# Redesigning a nanobody against UPF0235 protein AW11_00417

The target is UPF0235 protein AW11_00417, a bacterial protein. Residues are numbered sequentially along each chain.

Target sequence: MADWLHESGAALTLSVHVQPAAKRSEIVGLHGDALKVRLAAPAIDGRANAALIEFFAQRLGLAKSLIELKSGHQSRRKRLTLSGVSASSLRRLLGQ

Starting nanobody, the first working design: EVQLVESGGGLVQAGGSLRLSCVASGITISSDSMAWYRQPPGNERDWVATIAGSRTYYADSVKGRFTVSRDNAKNTLYLQMNSLEPEDTATYYCWDTDYQIWGQGTLVTVSS

Co-folded model of the target and the binder:
């Protein structure tokens, strides 16, 4: 079964599918093997990337600098790397 | 109940040092991701440092001057602050990422 969370050594990678132009940023389930996120940003661009990082930082209580966009800068399908949190805590906190 | 209580703040001259403590009760913090944040007067709360397992992470503004650590036997998180600058003036808060709880804060004032 494909999974939205991948562990590689000390790094955790989230696969995310972004729907822009939402009123509120929220996790709304899965899109294939990715977390489906409605994002309060007008388009898929650098502002959307920053908004996505901010969303997860606030949702997890992590500093933004511990969250890095790894791929998908111009794509709805994005991968983020996270530091300073365990996989088990991440699954619990994101609740999906 | 579950609490994080910070202490060790105070008034210090620029260039000085302080060590902050955050004592946890009602939870065990030994394996948690723990962090320090600070809120300068009239400003937003800014991240300072995180400890998770054996790894530590620092904001650029404090790197090389501050050290985060913990003593599991005392269930306590520490922040050693050296070479303090007036810009370090803030209320410092302890944060447990796993339990999603804040401490009450301890005020650090750095005078020039």
């Amino acid at each position: 079964m494909a999974d939205w969370l991948h562990e590689s050594g000390a790094a955790l990678t989230l696969s995310v599918h972004v729907q822009p132009a939402a009123k509120r940023s929220e996790i709304v389930g899965l899109h294939g093997d990715a977390l489906k996120v409605r994002l309060a940003a007008p388009a898929i661009d650098g502002r959307a990337n920053a908004a996505l990082i901010e969303f997860f930082a606030q949702r997890l209580g992590l500093a933004k600098s511990l969250i890095e966009l790894k791929s998908g800068h111009q794509s709805r399908r994005k991968r983020l790397t996270l530091s300073g949190v365990s996989a088990s805590s991440l699954r619990r906190l994101l609740g999906q | 109940e579950v609490q994080l209580v910070e202490s060790g703040g105070g008034l210090v001259q620029a260039g000085g040092s302080l060590r902050l403590s955050c004592v946890a009760s009602g939870i065990t913090i030994s394996s948690d991701s723990m962090a320090w944040y600070r809120q300068p007067p009239g400003n937003e709360r800014d991240w300072v440092a995180t400890i998770a397992g054996s790894r530590t992470y620092y904001a650029d503004s404090v790197k090389g001057r501050f050290t985060v650590s913990r003593d599991n036997a005392k269930n306590t998180l520490y922040l050693q602050m050296n070479s303090l600058e007036p810009e370090d003036t803030a209320t410092y808060y302890c944060w447990d990422t796993d339990y999603q709880i804040w401490g009450q804060g301890t005020l650090v004032t750095v005078s020039s």

Structures and outcomes alike are computed here, not measured in any experiment.

## Tyr57Thr with Asp98Thr

What happens when the binder's Tyr57, in CDR2, and Asp98, in CDR3, both become Thr?

Result: Predicted affinity falls sharply, and the working design stays as it is. Before the change, binder Tyr57 packs against target Leu66 and Ser83, while Asp98 hydrogen-bonds to target Ser89 and, through its own backbone, to Arg92. Neither Thr has a reliable modelled position. Thr is smaller than Tyr and lacks Asp's charge, which may matter at either site, but the pair cannot say which loss counts more.

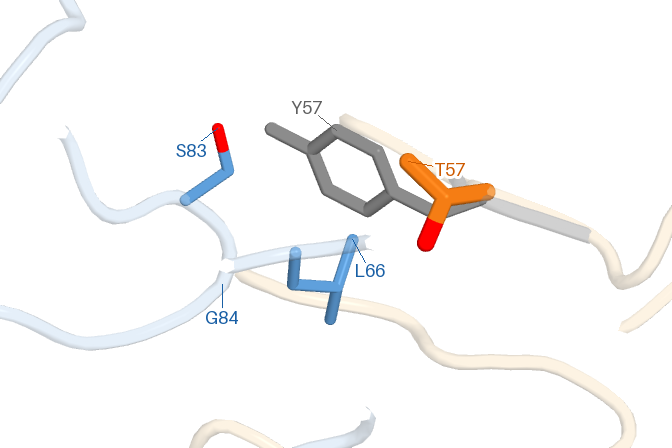
Close-up of Tyr57Thr laid onto the earlier design's pose, with target Leu66, Ser83 and Gly84; the old side chain is gray, the new one orange and the target blue. Each close-up shows one of several predicted models, with close polar atoms joined by dashes; a bond that most other predictions lack is treated as absent in the text.

## Thr97Asn

Thr97 sits in CDR3 of the binder. What does Asn do in its place?

Result: The design is far inferior by the score, so Thr97 remains. That Thr makes only light contact with target Leu60, Gly61 and Leu93. The model gives Asn97 no dependable placement, so there are no new contacts to explain the drop.

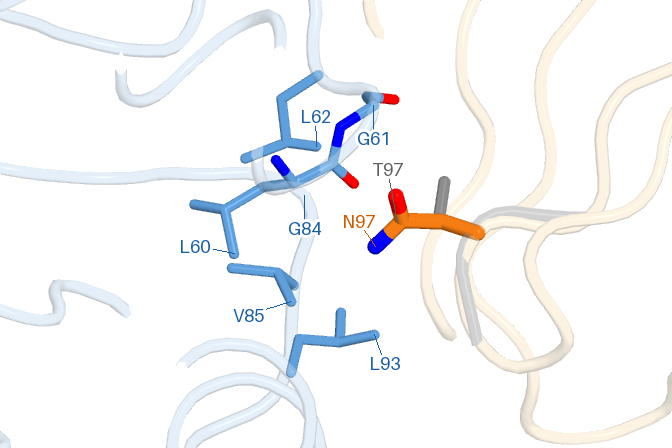
Close-up of Thr97Asn laid onto the earlier design's pose, with target Leu60, Gly61, Leu62, Gly84, Val85 and Leu93.

## Tyr57Asn

Can Asn, a smaller and more polar residue, stand in for the binder's Tyr57 in CDR2?

Result: Predicted binding is much weaker, and Tyr57 is kept. The Tyr packs on target Leu66 and Ser83; Asn57 settles into no trustworthy position. A likely reason is that Asn has no aromatic ring to cover the nonpolar Leu66.

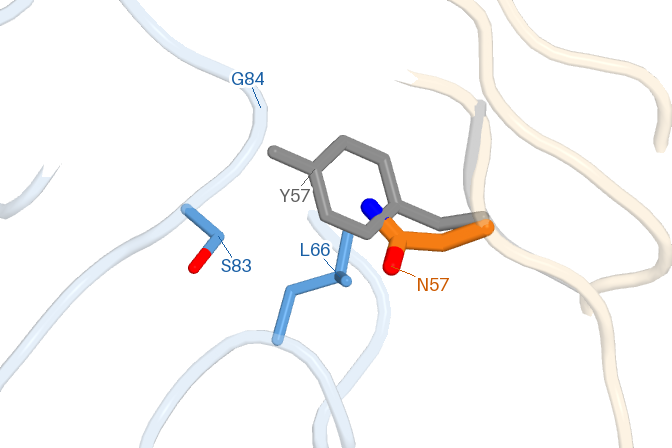
Close-up of Tyr57Asn laid onto the earlier design's pose, with target Leu66, Ser83 and Gly84.

## Ser33Thr

Ser33 lies in CDR1 of the binder. Thr keeps the hydroxyl and adds a methyl group. Is the exchange neutral?

Result: No; the predicted effect is strongly negative, and Ser33 stays. Its side chain hydrogen-bonds to the backbone of target Gly84, a contact that cannot be confirmed for Thr33, whose placement is unreliable. Since the hydroxyl is still there, the extra bulk is a plausible culprit.

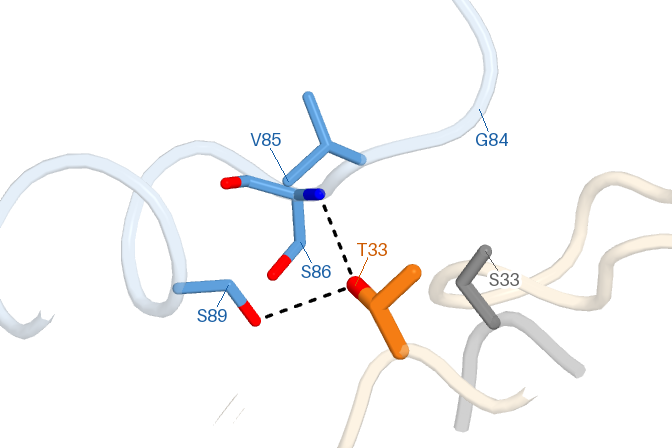
Close-up of Ser33Thr, with target Gly84, Val85, Ser86 and Ser89.

## Arg55Tyr

In CDR2, the binder's Arg55 carries a positive charge. What if an aromatic Tyr replaces it?

Result: Predicted affinity rises, and the working design now carries Tyr55. Both the old and the new side chain pack on target Ala10, so the listed contacts do not account for the gain. One possibility is that an uncharged aromatic side chain suits a small nonpolar partner better than a charged one.

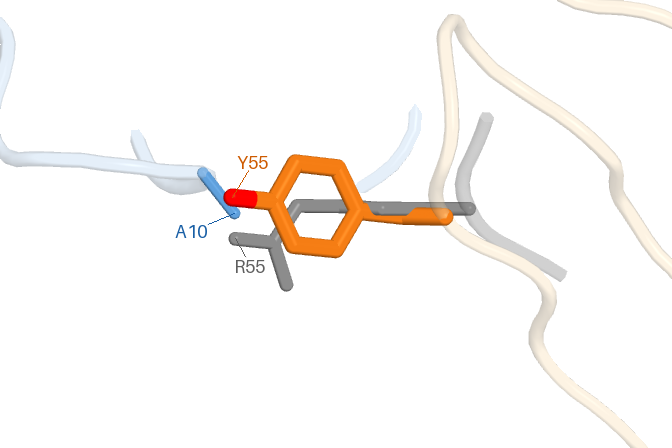
Close-up of Arg55Tyr, with target Ala10.

## Thr50Val with Tyr55Asp

Two CDR2 positions change together: the binder's Thr50 becomes Val, and its new Tyr55 becomes Asp. Does the loop tolerate this?

Result: This design is far inferior by the score, and both substitutions are dropped. In the working design, Thr50 packs on target Leu66 and Tyr55 on target Ala10. Neither replacement is placed reliably. Asp brings a charge and no ring to the Ala10 contact, which probably does not help, though Val50 may share the blame.

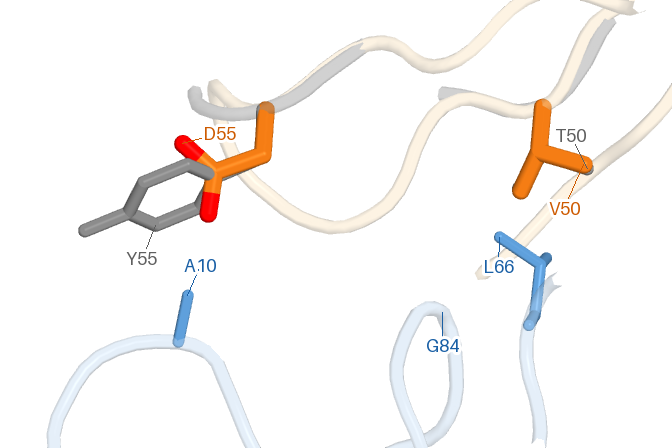
Close-up of Thr50Val and Tyr55Asp laid onto the earlier design's pose, with target Ala10, Leu66 and Gly84.

## Ser33Ala

What does the binder lose if Ser33, in CDR1, gives up its hydroxyl and becomes Ala?

Result: A great deal, according to the model: predicted binding is much weaker, and Ser33 is retained. The hydrogen bond to the backbone of target Gly84 disappears, leaving Ala33 with slight contact to Gly84 and Val85. Elsewhere, binder Asp98 gains a salt bridge with target Arg92, yet the score still drops. The inference is that Ala fails because its side chain cannot hydrogen-bond.

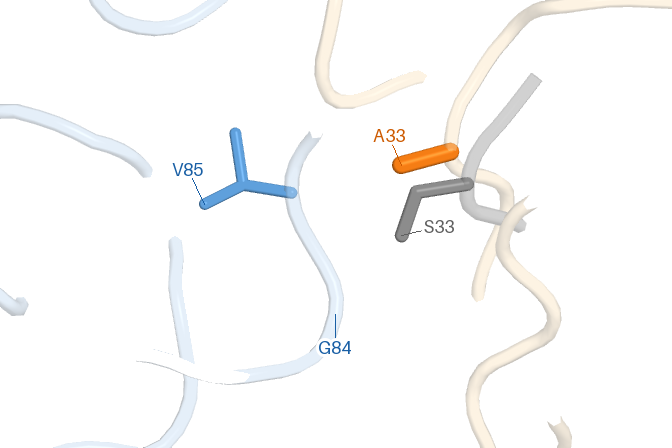
Close-up of Ser33Ala, with target Gly84 and Val85.

## Thr97Tyr

Would a large aromatic residue make more of the binder's position 97, in CDR3?

Result: The predicted effect is strongly negative, and Thr97 holds its place. Thr touches target Leu60, Gly61, Gly84 and Leu93 only lightly, while Tyr97 has no dependable position in the model. Tyr is much larger than Thr, so crowding is a reasonable guess.

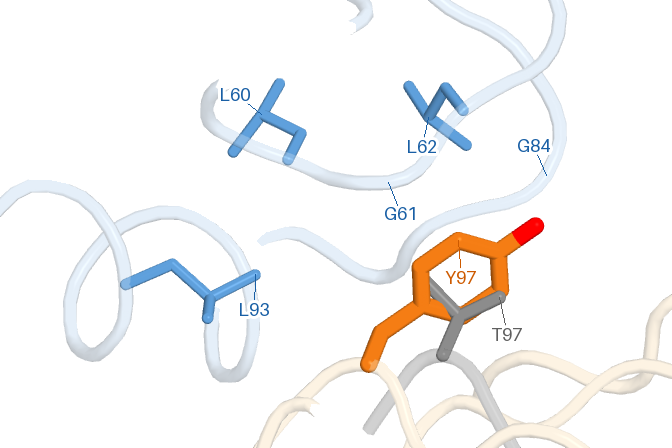
Close-up of Thr97Tyr, with target Leu60, Gly61, Leu62, Gly84 and Leu93.

## Ser33Gly

Gly removes the side chain at the binder's position 33 altogether. How does CDR1 cope?

Result: Predicted affinity drops steeply, so Ser33 stays. Its hydrogen bond to the backbone of target Gly84 is gone, and Gly33 merely grazes that residue. Binder Thr97 now packs on target Val85, but this gain does not rescue the design. As with Ala, the missing hydroxyl is the likely cause.

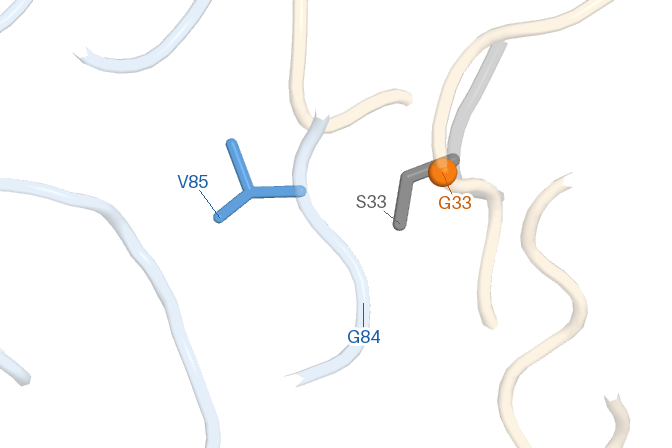
Close-up of Ser33Gly, with target Gly84 and Val85.

## Tyr57Leu

Leu is nonpolar and fairly large, but not aromatic. Is that enough at the binder's position 57, in CDR2?

Result: By the score it is far inferior, and Tyr57 is kept. The Tyr packs on target Leu66 and Ser83, whereas Leu57 finds no reliable position. Greasiness alone does not seem to replace the aromatic ring.

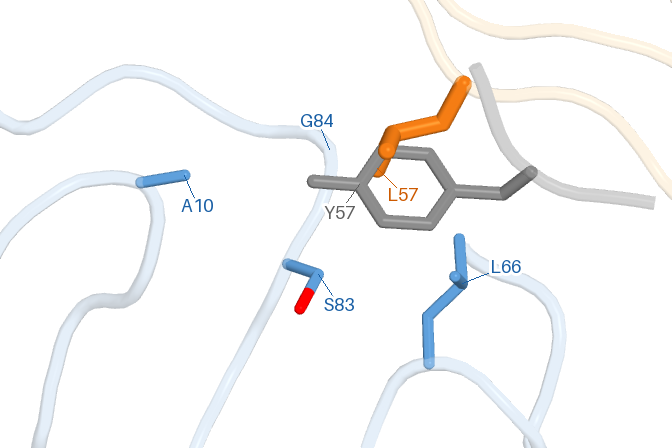
Close-up of Tyr57Leu, with target Ala10, Leu66, Ser83 and Gly84.

## Ser33Met

What if the binder's Ser33, in CDR1, becomes the long, flexible Met?

Result: Predicted binding is again far weaker, and the substitution is set aside. Ser33 hydrogen-bonds to the backbone of target Gly84, and the model offers no trustworthy position for Met33. Met is both bulkier than Ser and without a hydroxyl, so either feature could plausibly be at fault.

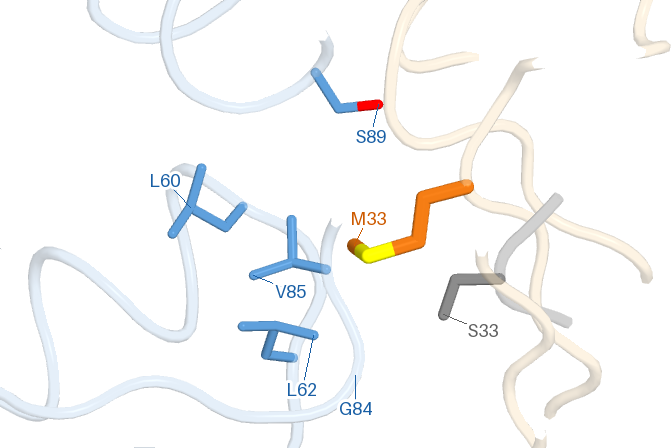
Close-up of Ser33Met, with target Leu60, Leu62, Gly84, Val85 and Ser89.

## Thr50Tyr with Asp98Glu

Here the binder's Thr50, in CDR2, becomes Tyr, while Asp98, in CDR3, becomes Glu and keeps its negative charge. Does the pair hold the interface?

Result: The predicted effect is strongly negative, and neither substitution is carried forward. Thr50 packs on target Leu66; Asp98 hydrogen-bonds to target Ser89 and, by its backbone, to Arg92. Both new residues lack a dependable placement. Each is larger than the one it replaces, which may be the problem, but the two effects cannot be separated.

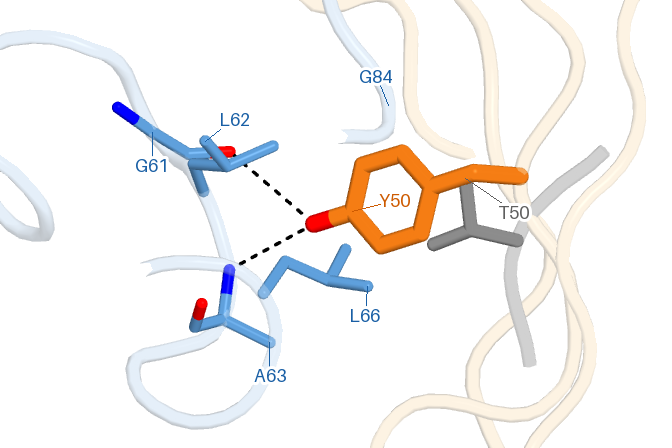
Close-up of Thr50Tyr, with target Gly61, Leu62, Ala63, Leu66 and Gly84.

## Tyr55Pro with Asp98Lys

The binder's Tyr55, in CDR2, becomes Pro, and Asp98, in CDR3, becomes Lys. What does reversing the charge at position 98 do in this company?

Result: Predicted affinity falls a long way, and the working design keeps Tyr55 and Asp98. The Tyr packs on target Ala10, and Asp98 bonds to target Ser89 and Arg92. Neither replacement is positioned reliably. Lys would bring a positive charge near the positive Arg92, a likely handicap, though Pro55 may contribute as well.

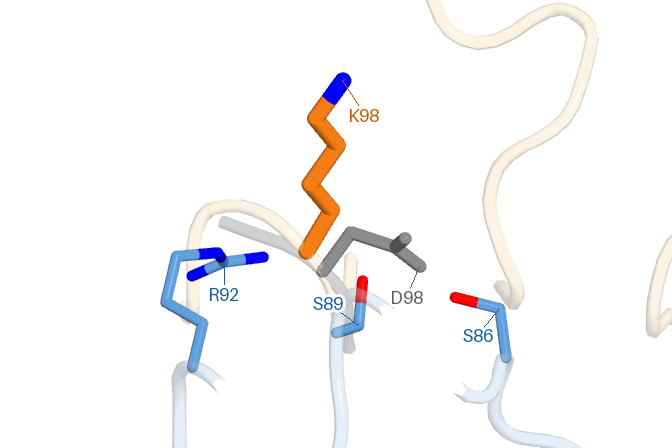
Close-up of Asp98Lys laid onto the earlier design's pose, with target Ser86, Ser89 and Arg92.

## Asp32Asn with Thr97Asn

Asp32, in CDR1 of the binder, loses its charge as Asn, while Thr97, in CDR3, also becomes Asn. How do they fare together?

Result: This design is superior by the score, and the working design takes on both Asn32 and Asn97. Position 32 has no steady target contact before or after. Asn97 replaces Thr97's light touches with a side-chain hydrogen bond to the backbone of target Leu60, while binder Trp95 loses its packing on target Gly61. The new bond may help, but the contacts do not show what Asn32 adds. Thr97Asn does badly alone in the starting design, which also has Arg55 rather than Tyr55, so its value seems to depend on context.

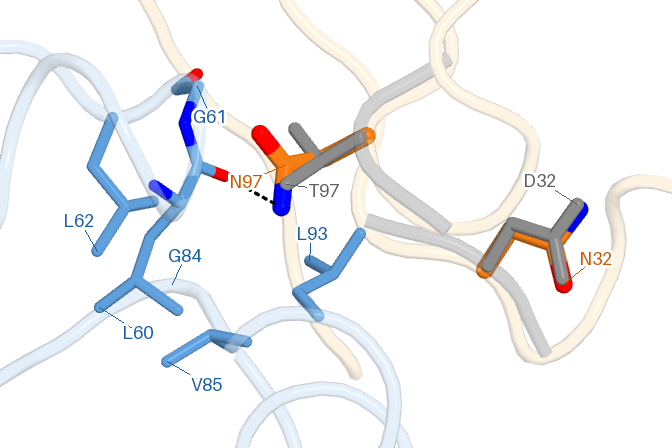
Close-up of Thr97Asn and Asp32Asn, with target Leu60, Gly61, Leu62, Gly84, Val85 and Leu93.

## Ala52Leu

Ala52 is a small CDR2 residue of the binder. What does the larger Leu bring?

Result: Predicted binding is stronger, and Leu52 joins the working design. Ala52 packs on target Gly84; Leu52 packs on both Gly84 and Val85. Binder Asp98 loses its hydrogen bond to target Ser89, keeping the backbone one to Arg92. The extra nonpolar surface against Val85 probably outweighs that loss.

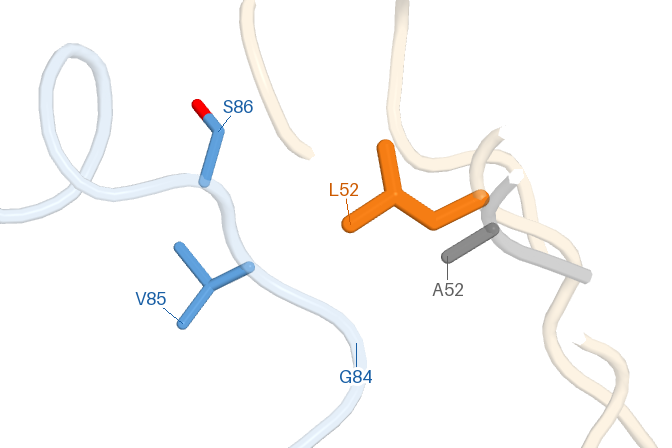
Close-up of Ala52Leu, with target Gly84, Val85 and Ser86.

## Leu52Val

Val is also nonpolar, but smaller than Leu. Can it do the same job at the binder's position 52?

Result: Predicted affinity falls sharply, and Leu52 remains. Where Leu packs on target Gly84 and Val85, Val only brushes Gly84. Binder Asp98 regains its hydrogen bond to target Ser89, but Thr50 loses its packing on target Leu66. Val's smaller side chain probably covers too little of this patch.

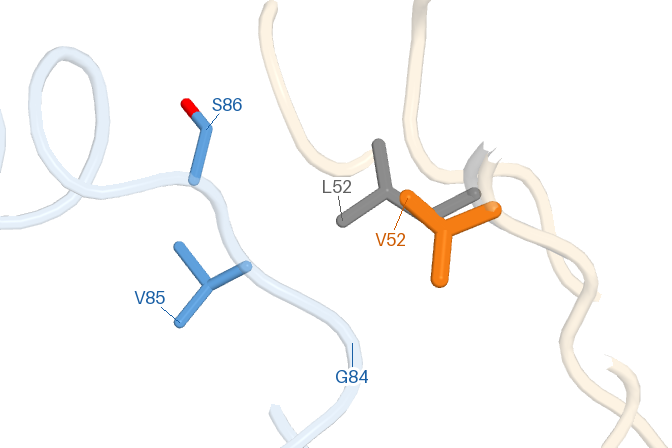
Close-up of Leu52Val, with target Gly84, Val85 and Ser86.

## Tyr55Met with Tyr57Val

Two CDR2 Tyr residues of the binder turn nonpolar and non-aromatic: Tyr55 becomes Met and Tyr57 becomes Val. Does the loop keep its grip?

Result: The design is far inferior by the score, and both Tyr residues stay. Tyr55 packs on target Ala10, and Tyr57 on target Leu66 and Ser83; neither newcomer has a reliable position. Loss of the aromatic rings is a fair inference, with the shares of the two positions unresolved.

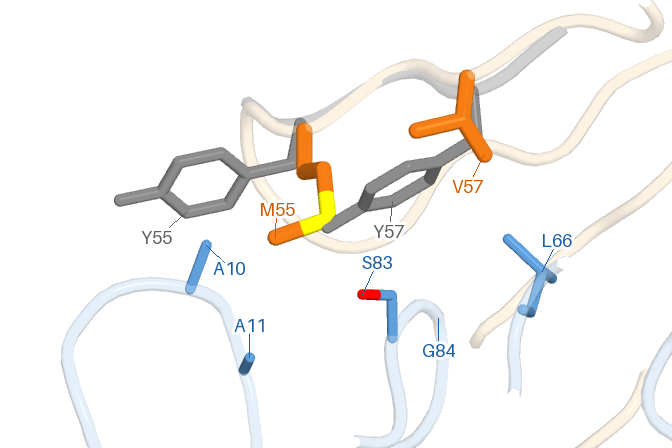
Close-up of Tyr57Val and Tyr55Met laid onto the earlier design's pose, with target Ala10, Ala11, Leu66, Ser83 and Gly84.

## The best design overall

The best design is the working design with Leu52 in place, carrying Asp32Asn, Ala52Leu, Arg55Tyr and Thr97Asn. Its predicted binding is far stronger than that of the starting nanobody.

Final sequence: EVQLVESGGGLVQAGGSLRLSCVASGITISSNSMAWYRQPPGNERDWVATILGSYTYYADSVKGRFTVSRDNAKNTLYLQMNSLEPEDTATYYCWDNDYQIWGQGTLVTVSS

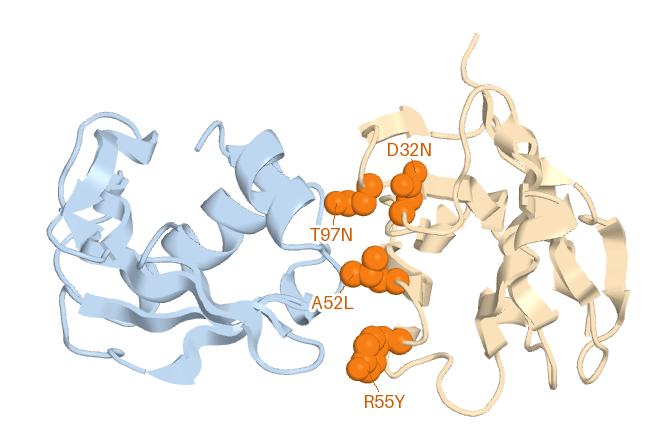
The whole final complex, target pale blue and binder pale orange, with the side chains that differ from the start as orange spheres.

## What this target wants from a binder

The predictions favor a small hydroxyl side chain at binder position 33, where Ser bonds to the backbone of target Gly84. Ala and Gly lose that bond, and Thr and Met fare no better, so avoid both removing the hydroxyl and adding bulk.

In CDR2, position 57 favors aromatic Tyr over target Leu66 and Ser83; Asn and Leu each fail alone. Position 55 favors Tyr over Arg beside target Ala10, while Asp, Pro and Met there are tested only with other changes. Position 52 favors Leu, which reaches target Gly84 and Val85 better than Ala or Val. Thr50 is best left alone for now, since its replacements also come only in pairs.

In CDR3, Asn97 can bond to the backbone of target Leu60, but its benefit appears only alongside Asn32 and Tyr55; Tyr at 97 is disfavored. Asp98 looks worth keeping near target Ser89 and Arg92, though no substitution there is tested alone. Binder Trp47, Trp95 and Gln100 also contact the target in the final model, and remain untested.